# Reshaping an antibody against a helix-turn-helix regulator

The target was a helix-turn-helix transcriptional regulator from Paenibacillaceae, possibly a single domain of the full protein. The site was mostly helical, mixing hydrophobic side chains with charged and polar ones.

Target sequence: MEKVNIETNFERLAEKHRLTQREKEILSYWMRDYDYKHIGILLGISHHTVKVHISRINLKLQVNSKASLILKLISA

Starting antibody Fv: VH: EVQLVESGGGLVQPGGSLRLSCATSGYTSIFNFFHWMRQAPGKGLEWVAGINLLTLSTSHNQRFMDRFTISVDKSTSTAYMQMNSLRAEDTAVYYCARDNVGLFSPRMFALAVWGQGTLVTVSS VL: DIQMTQSPSSLSASVGDRVTITCRASQDVSKFVNWYQQKPGKAPKLLIYYTDNLESGVPSRFSGSGSGTDYTLTISSLQPEDFATYYCQQLYSTLLTFGQGTKVEIK

Predicted starting complex, target first:
Amino acid sequence: MEKVNIETNFERLAEKHRLTQREKEILSYWMRDYDYKHIGILLGISHHTVKVHISRINLKLQVNSKASLILKLISA
Amino acid sequence: EVQLVESGGGLVQPGGSLRLSCATSGYTSIFNFFHWMRQAPGKGLEWVAGINLLTLSTSHNQRFMDRFTISVDKSTSTAYMQMNSLRAEDTAVYYCARDNVGLFSPRMFALAVWGQGTLVTVSS
Amino acid sequence: DIQMTQSPSSLSASVGDRVTITCRASQDVSKFVNWYQQKPGKAPKLLIYYTDNLESGVPSRFSGSGSGTDYTLTISSLQPEDFATYYCQQLYSTLLTFGQGTKVEIK
């Protein structure tokens, strides 16, 4: 099986779609299946704010689910 | 296989400084967190500091205030901890550890990989 | 900070005994509790992550359980190699904390 460089793909997509530093942080936790409340605790922000950021990330990456996001990272 | 090897421990006088290194061999993800723990002789484990490899943001045990600073050099796959203003109570074995989060099978919040430890002795 | 209070601090047991170690968090940690084993002179070893998942290579006699603030490590039938110190640990926040440890000694 050919090696997939997920690290490079994450960095490339984050740069291409101009994810902010905060959005990169949230995306990294969201990919690990942390829920909104827990991400808020990790970052010291409300879970409502986390939900807004996840919506913006989805729009920037042109995805609508965590599964779509992960597929985009492995296929990029 | 991933291995962590600490170095830089030794004998130092109170008020002195040391820089600990943690060399990583094997695969490291940008999604990993690196942590330093310590264990004084006969005592339990105590977390010292951590660093998010994605953003390089750090978290610190407030007990140590700003005396210990953690960093990473991605080009050499090495984490560092600069320890300043050392006190006798800082005498301990210092461990580095890393989570083992894979993108597709993440291990949530687990310090799966530990180094062997490096001894720091602070005495006059 | 989230405090992790471990009990007992030490226990004596015989090979074959069932051993239970508990850990109480100062607040709800939503199952983000890990357990480590440490033998003298060695680095800690991950046993259980996220309350009840066995790390690869860990014998099935080890199990974990709990929710909210209360978590338990159980060794169903103690073996000679299980005499060690055990630590619980939360990583619910980026400010990690360990329990004070439980030393399991041979009776």

All structures and outcomes here were computed, so each gain or loss in binding is a prediction that no experiment has tested. H: and L: mark the antibody's heavy and light chains, and residues without a prefix belong to the target. Numbering runs sequentially along each chain.

At the start, the heavy-chain loops covered a hydrophobic patch around Ile6, Phe10, Met31 and Ile70, and reached the nearby Glu7, Glu11, Glu25 and Arg32. The light chain met His38 and Ile41. A script chose the changes, applying each round's to the current lead, the best design up to that point.

## Round 1: H: phenylalanine 31 to leucine, H: proline 106 to alanine

With these two changes, the design ranked lower than the start. H:Phe31, in CDR-H1, had rested against Phe10, Ser28 and Met31, with its backbone hydrogen-bonded to Arg32. H:Pro106, in CDR-H3, had no lasting contact. The variant could not be placed reliably on the target, and either a missing ring or a looser loop might have been responsible.

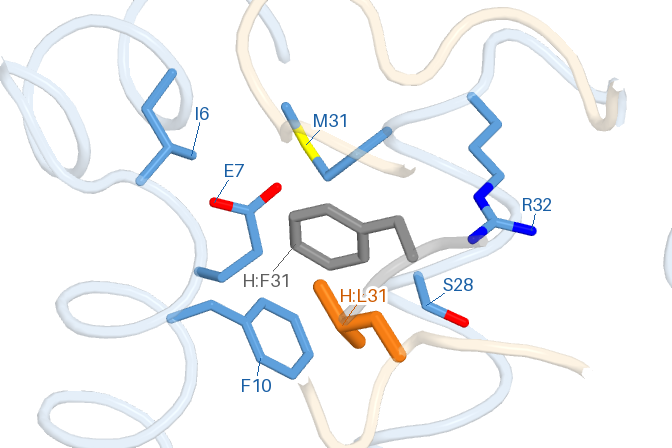
H: phenylalanine 31 to leucine near Phe10, Met31 and Arg32, with the old side chain gray, the new one orange and target residues blue. Only one of the repeated predictions is pictured each time, with dashes for its possible hydrogen bonds; the text counts only contacts that most of the models share.

## Round 2: H: phenylalanine 31 to glutamine, H: asparagine 52 to phenylalanine

The predicted effect of this pair was negative. Glutamine put a polar amide where a ring had met hydrophobic neighbors, while phenylalanine added bulk at a CDR-H2 position that had only grazed Tyr29. No dependable binding geometry emerged, so the two effects could not be separated.

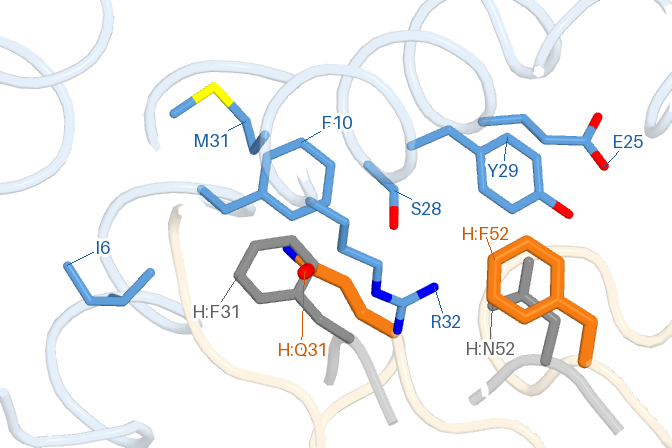
H: phenylalanine 31 to glutamine and H: asparagine 52 to phenylalanine, with Phe10, Tyr29 and Met31.

## Round 3: H: valine 101 to alanine

This single change in CDR-H3 was predicted to improve binding, and the variant became the current lead. Valine had only brushed Arg32, and alanine made no consistent contact at all.

The gains appeared next door. The backbone of H:Gly102 formed a hydrogen bond to Arg32, and H:Leu103 reached Phe10 and Ser28, although H:Phe31 lost Ser28 and H:Phe109 lost Tyr34. Removing the branched side chain probably let the loop settle more closely.

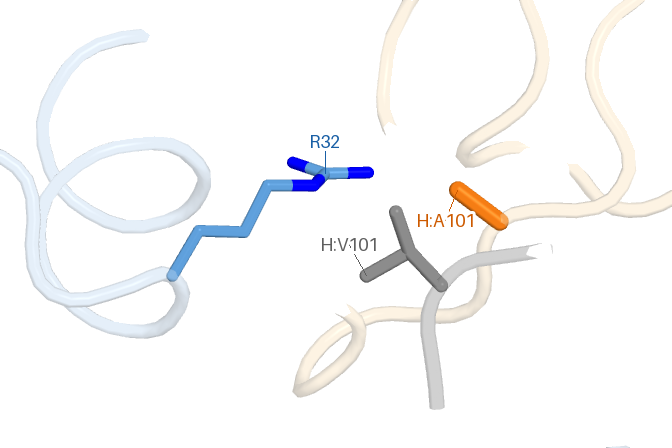
H: valine 101 to alanine, beside Arg32.

## Round 4: H: tyrosine 27 to serine, H: phenylalanine 104 to proline

The modelled interface deteriorated sharply. H:Tyr27 had leaned on Lys3 and hydrogen-bonded to Glu7, while H:Phe104 had nestled among Ile6, Met31, Ile70 and Ile74. Both replacements were much shorter, and proline also constrains the backbone. The complex no longer took a trustworthy shape, perhaps because two footholds went at once.

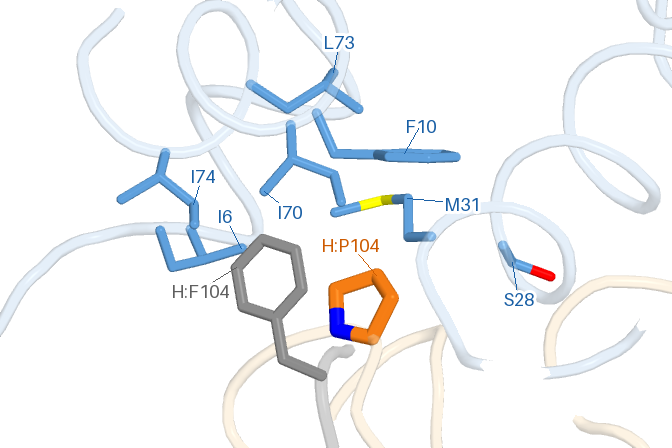
H: phenylalanine 104 to proline, with Ile6, Met31, Ile70 and Ile74.

## Round 5: H: phenylalanine 31 to leucine

On its own, this change ranked far lower than the current lead. The phenylalanine had lain against Glu7 and Phe10 and kept its backbone bond to Arg32, but with leucine the antibody's position became uncertain. Since leucine is also hydrophobic, the site seemed to need the size or flat face of the ring as well.

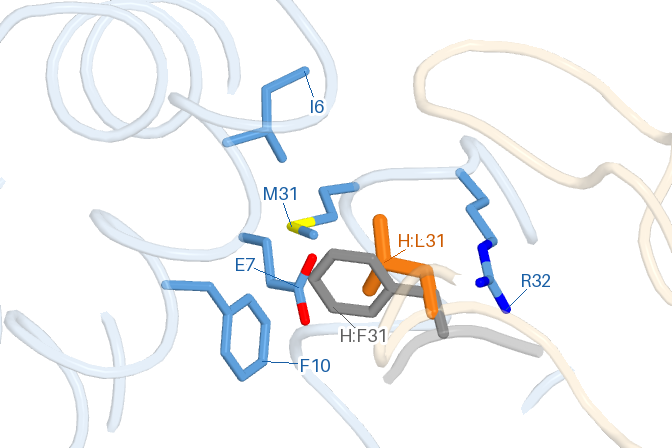
H: phenylalanine 31 to leucine, near Glu7, Phe10 and Arg32.

## Round 6: H: asparagine 52 to phenylalanine, H: leucine 103 to lysine

Together these were predicted to impair binding severely. H:Asn52 had just skimmed Glu25 and Tyr29, whereas H:Leu103 had fitted among Ile6, Phe10, Ser28 and Met31. No convincing complex was found. Burying a charge in that largely nonpolar patch would plausibly be costly, but the added ring may have contributed too.

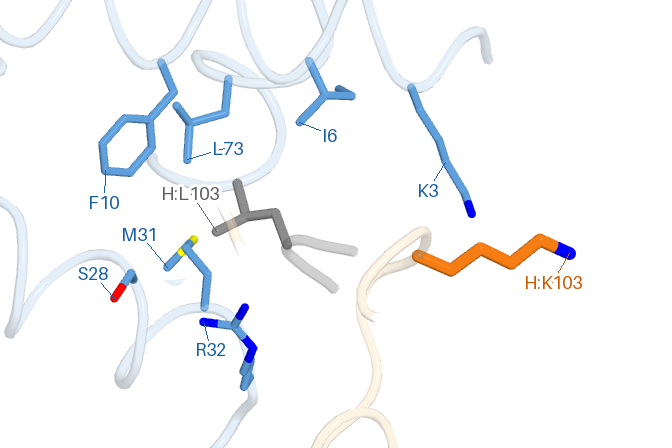
H: leucine 103 to lysine, with the variant laid onto the earlier design's pose near Ile6, Phe10, Ser28 and Met31.

## Round 7: H: proline 106 to lysine, L: phenylalanine 32 to tyrosine

The predicted effect was positive, and both changes were carried into the current lead. H:Lys106 came lightly against Arg32, where proline had made no regular contact. In CDR-L1, L:Tyr32 kept the ring's packing with Tyr34 and His38. Farther away, H:Thr55 gained a hydrogen bond to Glu25.

The contacts at the changed positions did little to explain the gain, and neither change could be credited alone.

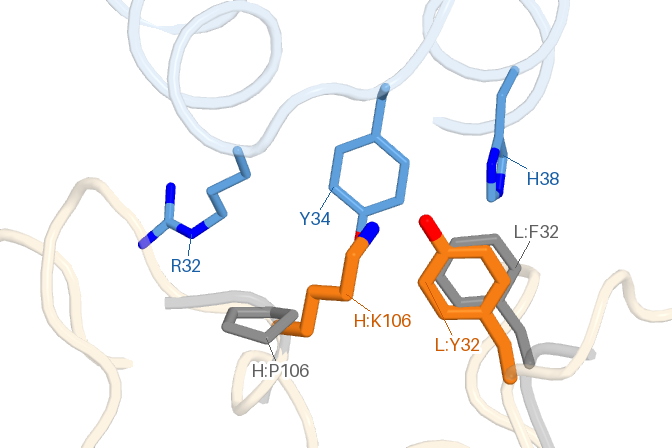
L: phenylalanine 32 to tyrosine and H: proline 106 to lysine, with Arg32, Tyr34 and His38.

## Round 8: H: phenylalanine 33 to isoleucine, H: threonine 55 to alanine

This combination ranked lower. Isoleucine kept only a faint contact with Tyr29, where the ring had packed. Alanine lay against Lys24 and Glu25 and made a backbone bond to Gln21, but lacked the hydroxyl to bond with Glu25.

Elsewhere, H:Lys74 gained a salt bridge to Glu11 and H:Phe104 a backbone bond to Met31. However, the H:Gly102 and H:Leu103 contacts won in round 3 disappeared, and the losses apparently outweighed the gains.

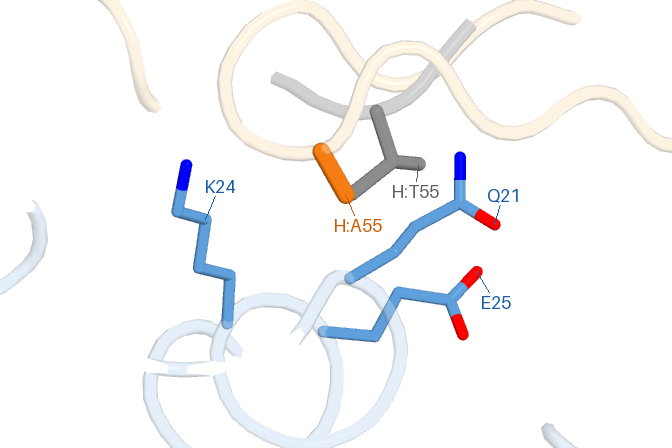
H: threonine 55 to alanine, with Gln21, Lys24 and Glu25.

## Round 9: H: isoleucine 30 to arginine

Arginine here was predicted to impair binding. Isoleucine had packed against Glu7 and Glu11, with a backbone hydrogen bond to Glu7. Arginine stayed against Glu11 and formed a salt bridge with it, but let go of Glu7. Salt bridges exposed to water often contribute little, and this one probably could not repay the lost fit.

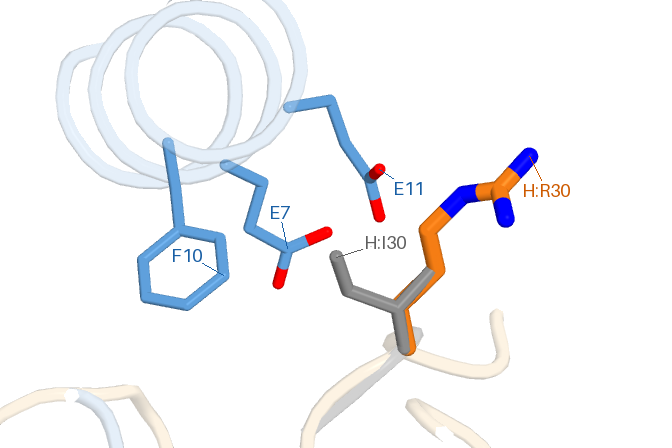
H: isoleucine 30 to arginine, with Glu7, Phe10 and Glu11.

## Round 10: H: phenylalanine 33 to tryptophan, H: phenylalanine 104 to leucine

Here the modelled interface deteriorated greatly. Despite its larger ring, H:Trp33 made only glancing contact with Tyr29, as isoleucine had. H:Leu104 held on to Met31 but lost Ile6 and Ile70. Packing thinned at both positions, so both may have played a part.

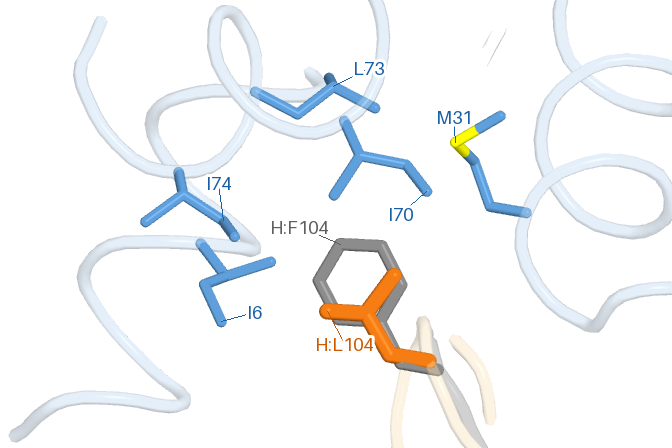
H: phenylalanine 104 to leucine, with Ile6, Met31 and Ile70.

## Round 11: H: phenylalanine 104 to leucine, L: tyrosine 32 to histidine

With this pairing, the predicted effect was negative. H:Leu104 reached Ile6 and Met31 but again missed Ile70, while L:His32 preserved the contacts with Tyr34 and His38. The hydrogen bonds from H:Thr55 to Glu25 and from H:Gly102 to Arg32 also went. Leucine looked too short to span the patch, although it was never tested alone.

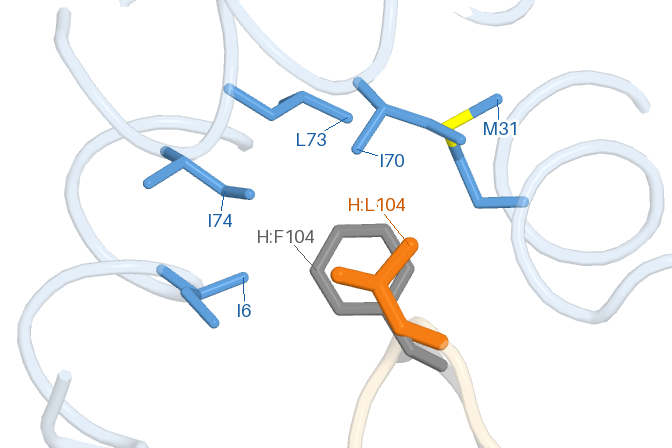
H: phenylalanine 104 to leucine, facing Ile6, Met31, Ile70 and Ile74.

## Round 12: H: leucine 54 to arginine

The design ranked far lower with this CDR-H2 change. Leucine had sat against Phe10 and Lys24, and the arginine variant had no well-defined place on the target. Despite the glutamates nearby, a long, positive side chain probably suited neither the hydrophobic ring nor the like-charged lysine.

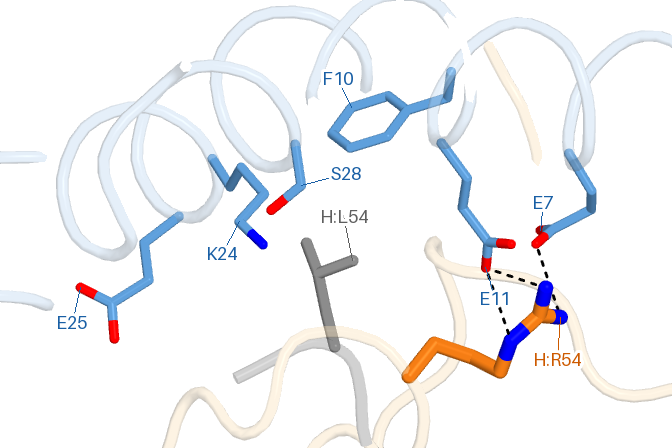
H: leucine 54 to arginine, with Phe10, Lys24 and Glu25.

## Round 13: L: leucine 91 to valine, L: threonine 94 to proline

The modelled interface improved, and the current lead took on both CDR-L3 changes. Neither leucine nor valine at L:91 contacted the target consistently. L:Thr94 had hardly reached Leu42, whereas L:Pro94 sat against both Ile41 and Leu42. Proline's nonpolar ring suits such neighbors and may have stiffened the loop, but an indirect contribution from valine could not be excluded.

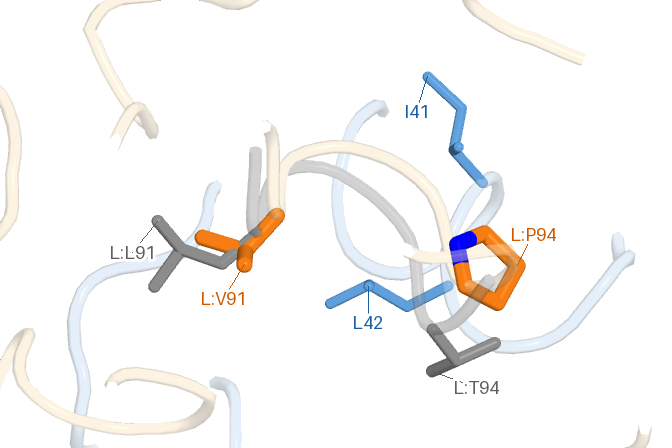
L: threonine 94 to proline and L: leucine 91 to valine, with Ile41 and Leu42.

## Round 14: H: serine 29 to phenylalanine

This CDR-H1 change ranked lower. Serine had hydrogen-bonded to Glu7, and the ring could only lean against it. H:Ile30 gained a backbone bond to Glu7, and H:Phe31 traded Glu7 for Ser28 and Met31. Meanwhile H:Gly102 lost its bond to Arg32 and H:Leu103 lost Phe10. The bulk seemed to shift the loops, besides removing a good partner for the carboxylate.

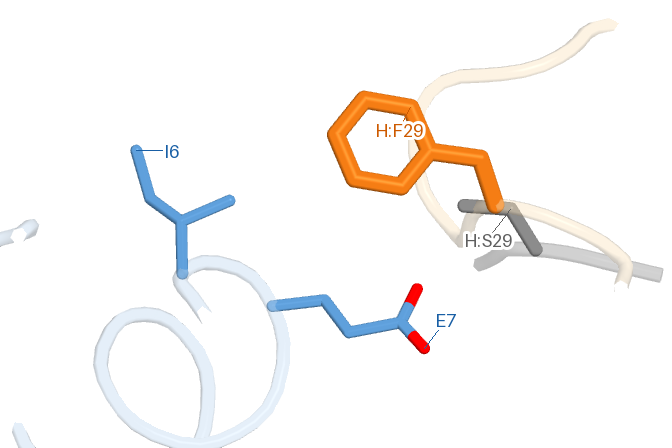
H: serine 29 to phenylalanine, with Ile6 and Glu7.

## Round 15: H: phenylalanine 31 to histidine

Histidine was predicted to impair binding. It still met Glu7 and Phe10, but lost Ile6 and the backbone bond to Arg32. H:Phe109 gained Tyr29, yet H:Ile30 slipped off Glu7, H:Leu103 off Ser28 and H:Phe104 off Ile70. Taken with leucine and glutamine, this suggested that the position needed a ring both large and nonpolar.

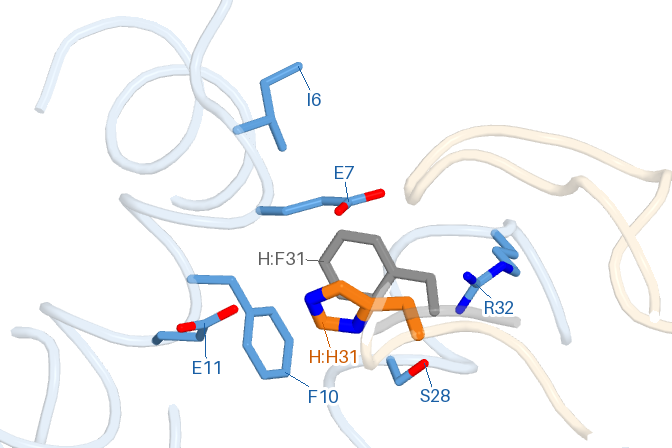
H: phenylalanine 31 to histidine, with Ile6, Glu7, Phe10 and Arg32.

## The best design

The round 13 design was the best overall. It carried H:Ala101, H:Lys106, L:Tyr32, L:Val91 and L:Pro94, and ranked far higher than the start, though confidence in its modelled interface was only moderate.

Final sequence: VH: EVQLVESGGGLVQPGGSLRLSCATSGYTSIFNFFHWMRQAPGKGLEWVAGINLLTLSTSHNQRFMDRFTISVDKSTSTAYMQMNSLRAEDTAVYYCARDNAGLFSKRMFALAVWGQGTLVTVSS VL: DIQMTQSPSSLSASVGDRVTITCRASQDVSKYVNWYQQKPGKAPKLLIYYTDNLESGVPSRFSGSGSGTDYTLTISSLQPEDFATYYCQQVYSPLLTFGQGTKVEIK

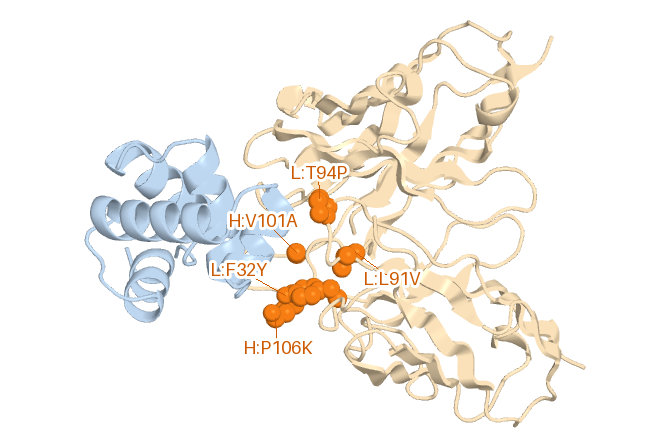
The whole final complex, with the target pale blue, the antibody pale orange and the side chains that differ from the start as orange spheres.

## What the predictions favored

The predictions favored a hydrophobic center: H:Phe31, H:Leu54 and H:Leu103 around Phe10, with H:Phe104 spanning Ile6, Met31, Ile70 and Ile74. The evidence was clearest at H:31 and H:54, which were changed alone. A small residue at H:101 appeared to help CDR-H3 settle against this patch and Arg32.

Around that center, the best model had hydroxyl groups facing glutamates: H:Tyr27 and H:Ser29 at Glu7, and H:Thr55 and H:Ser57 at Glu25. H:Ile30 packed against Glu7 and Glu11, and H:Met108 against Tyr29, Arg32 and Tyr34. The light chain offered the aromatic L:Tyr32 and L:Tyr92 to His38, and the compact, nonpolar L:Pro94 to Ile41 and Leu42.

The predictions argued against shrinking the central rings, putting charges beside Phe10, adding bulk at H:29, and trading a close fit for a salt bridge.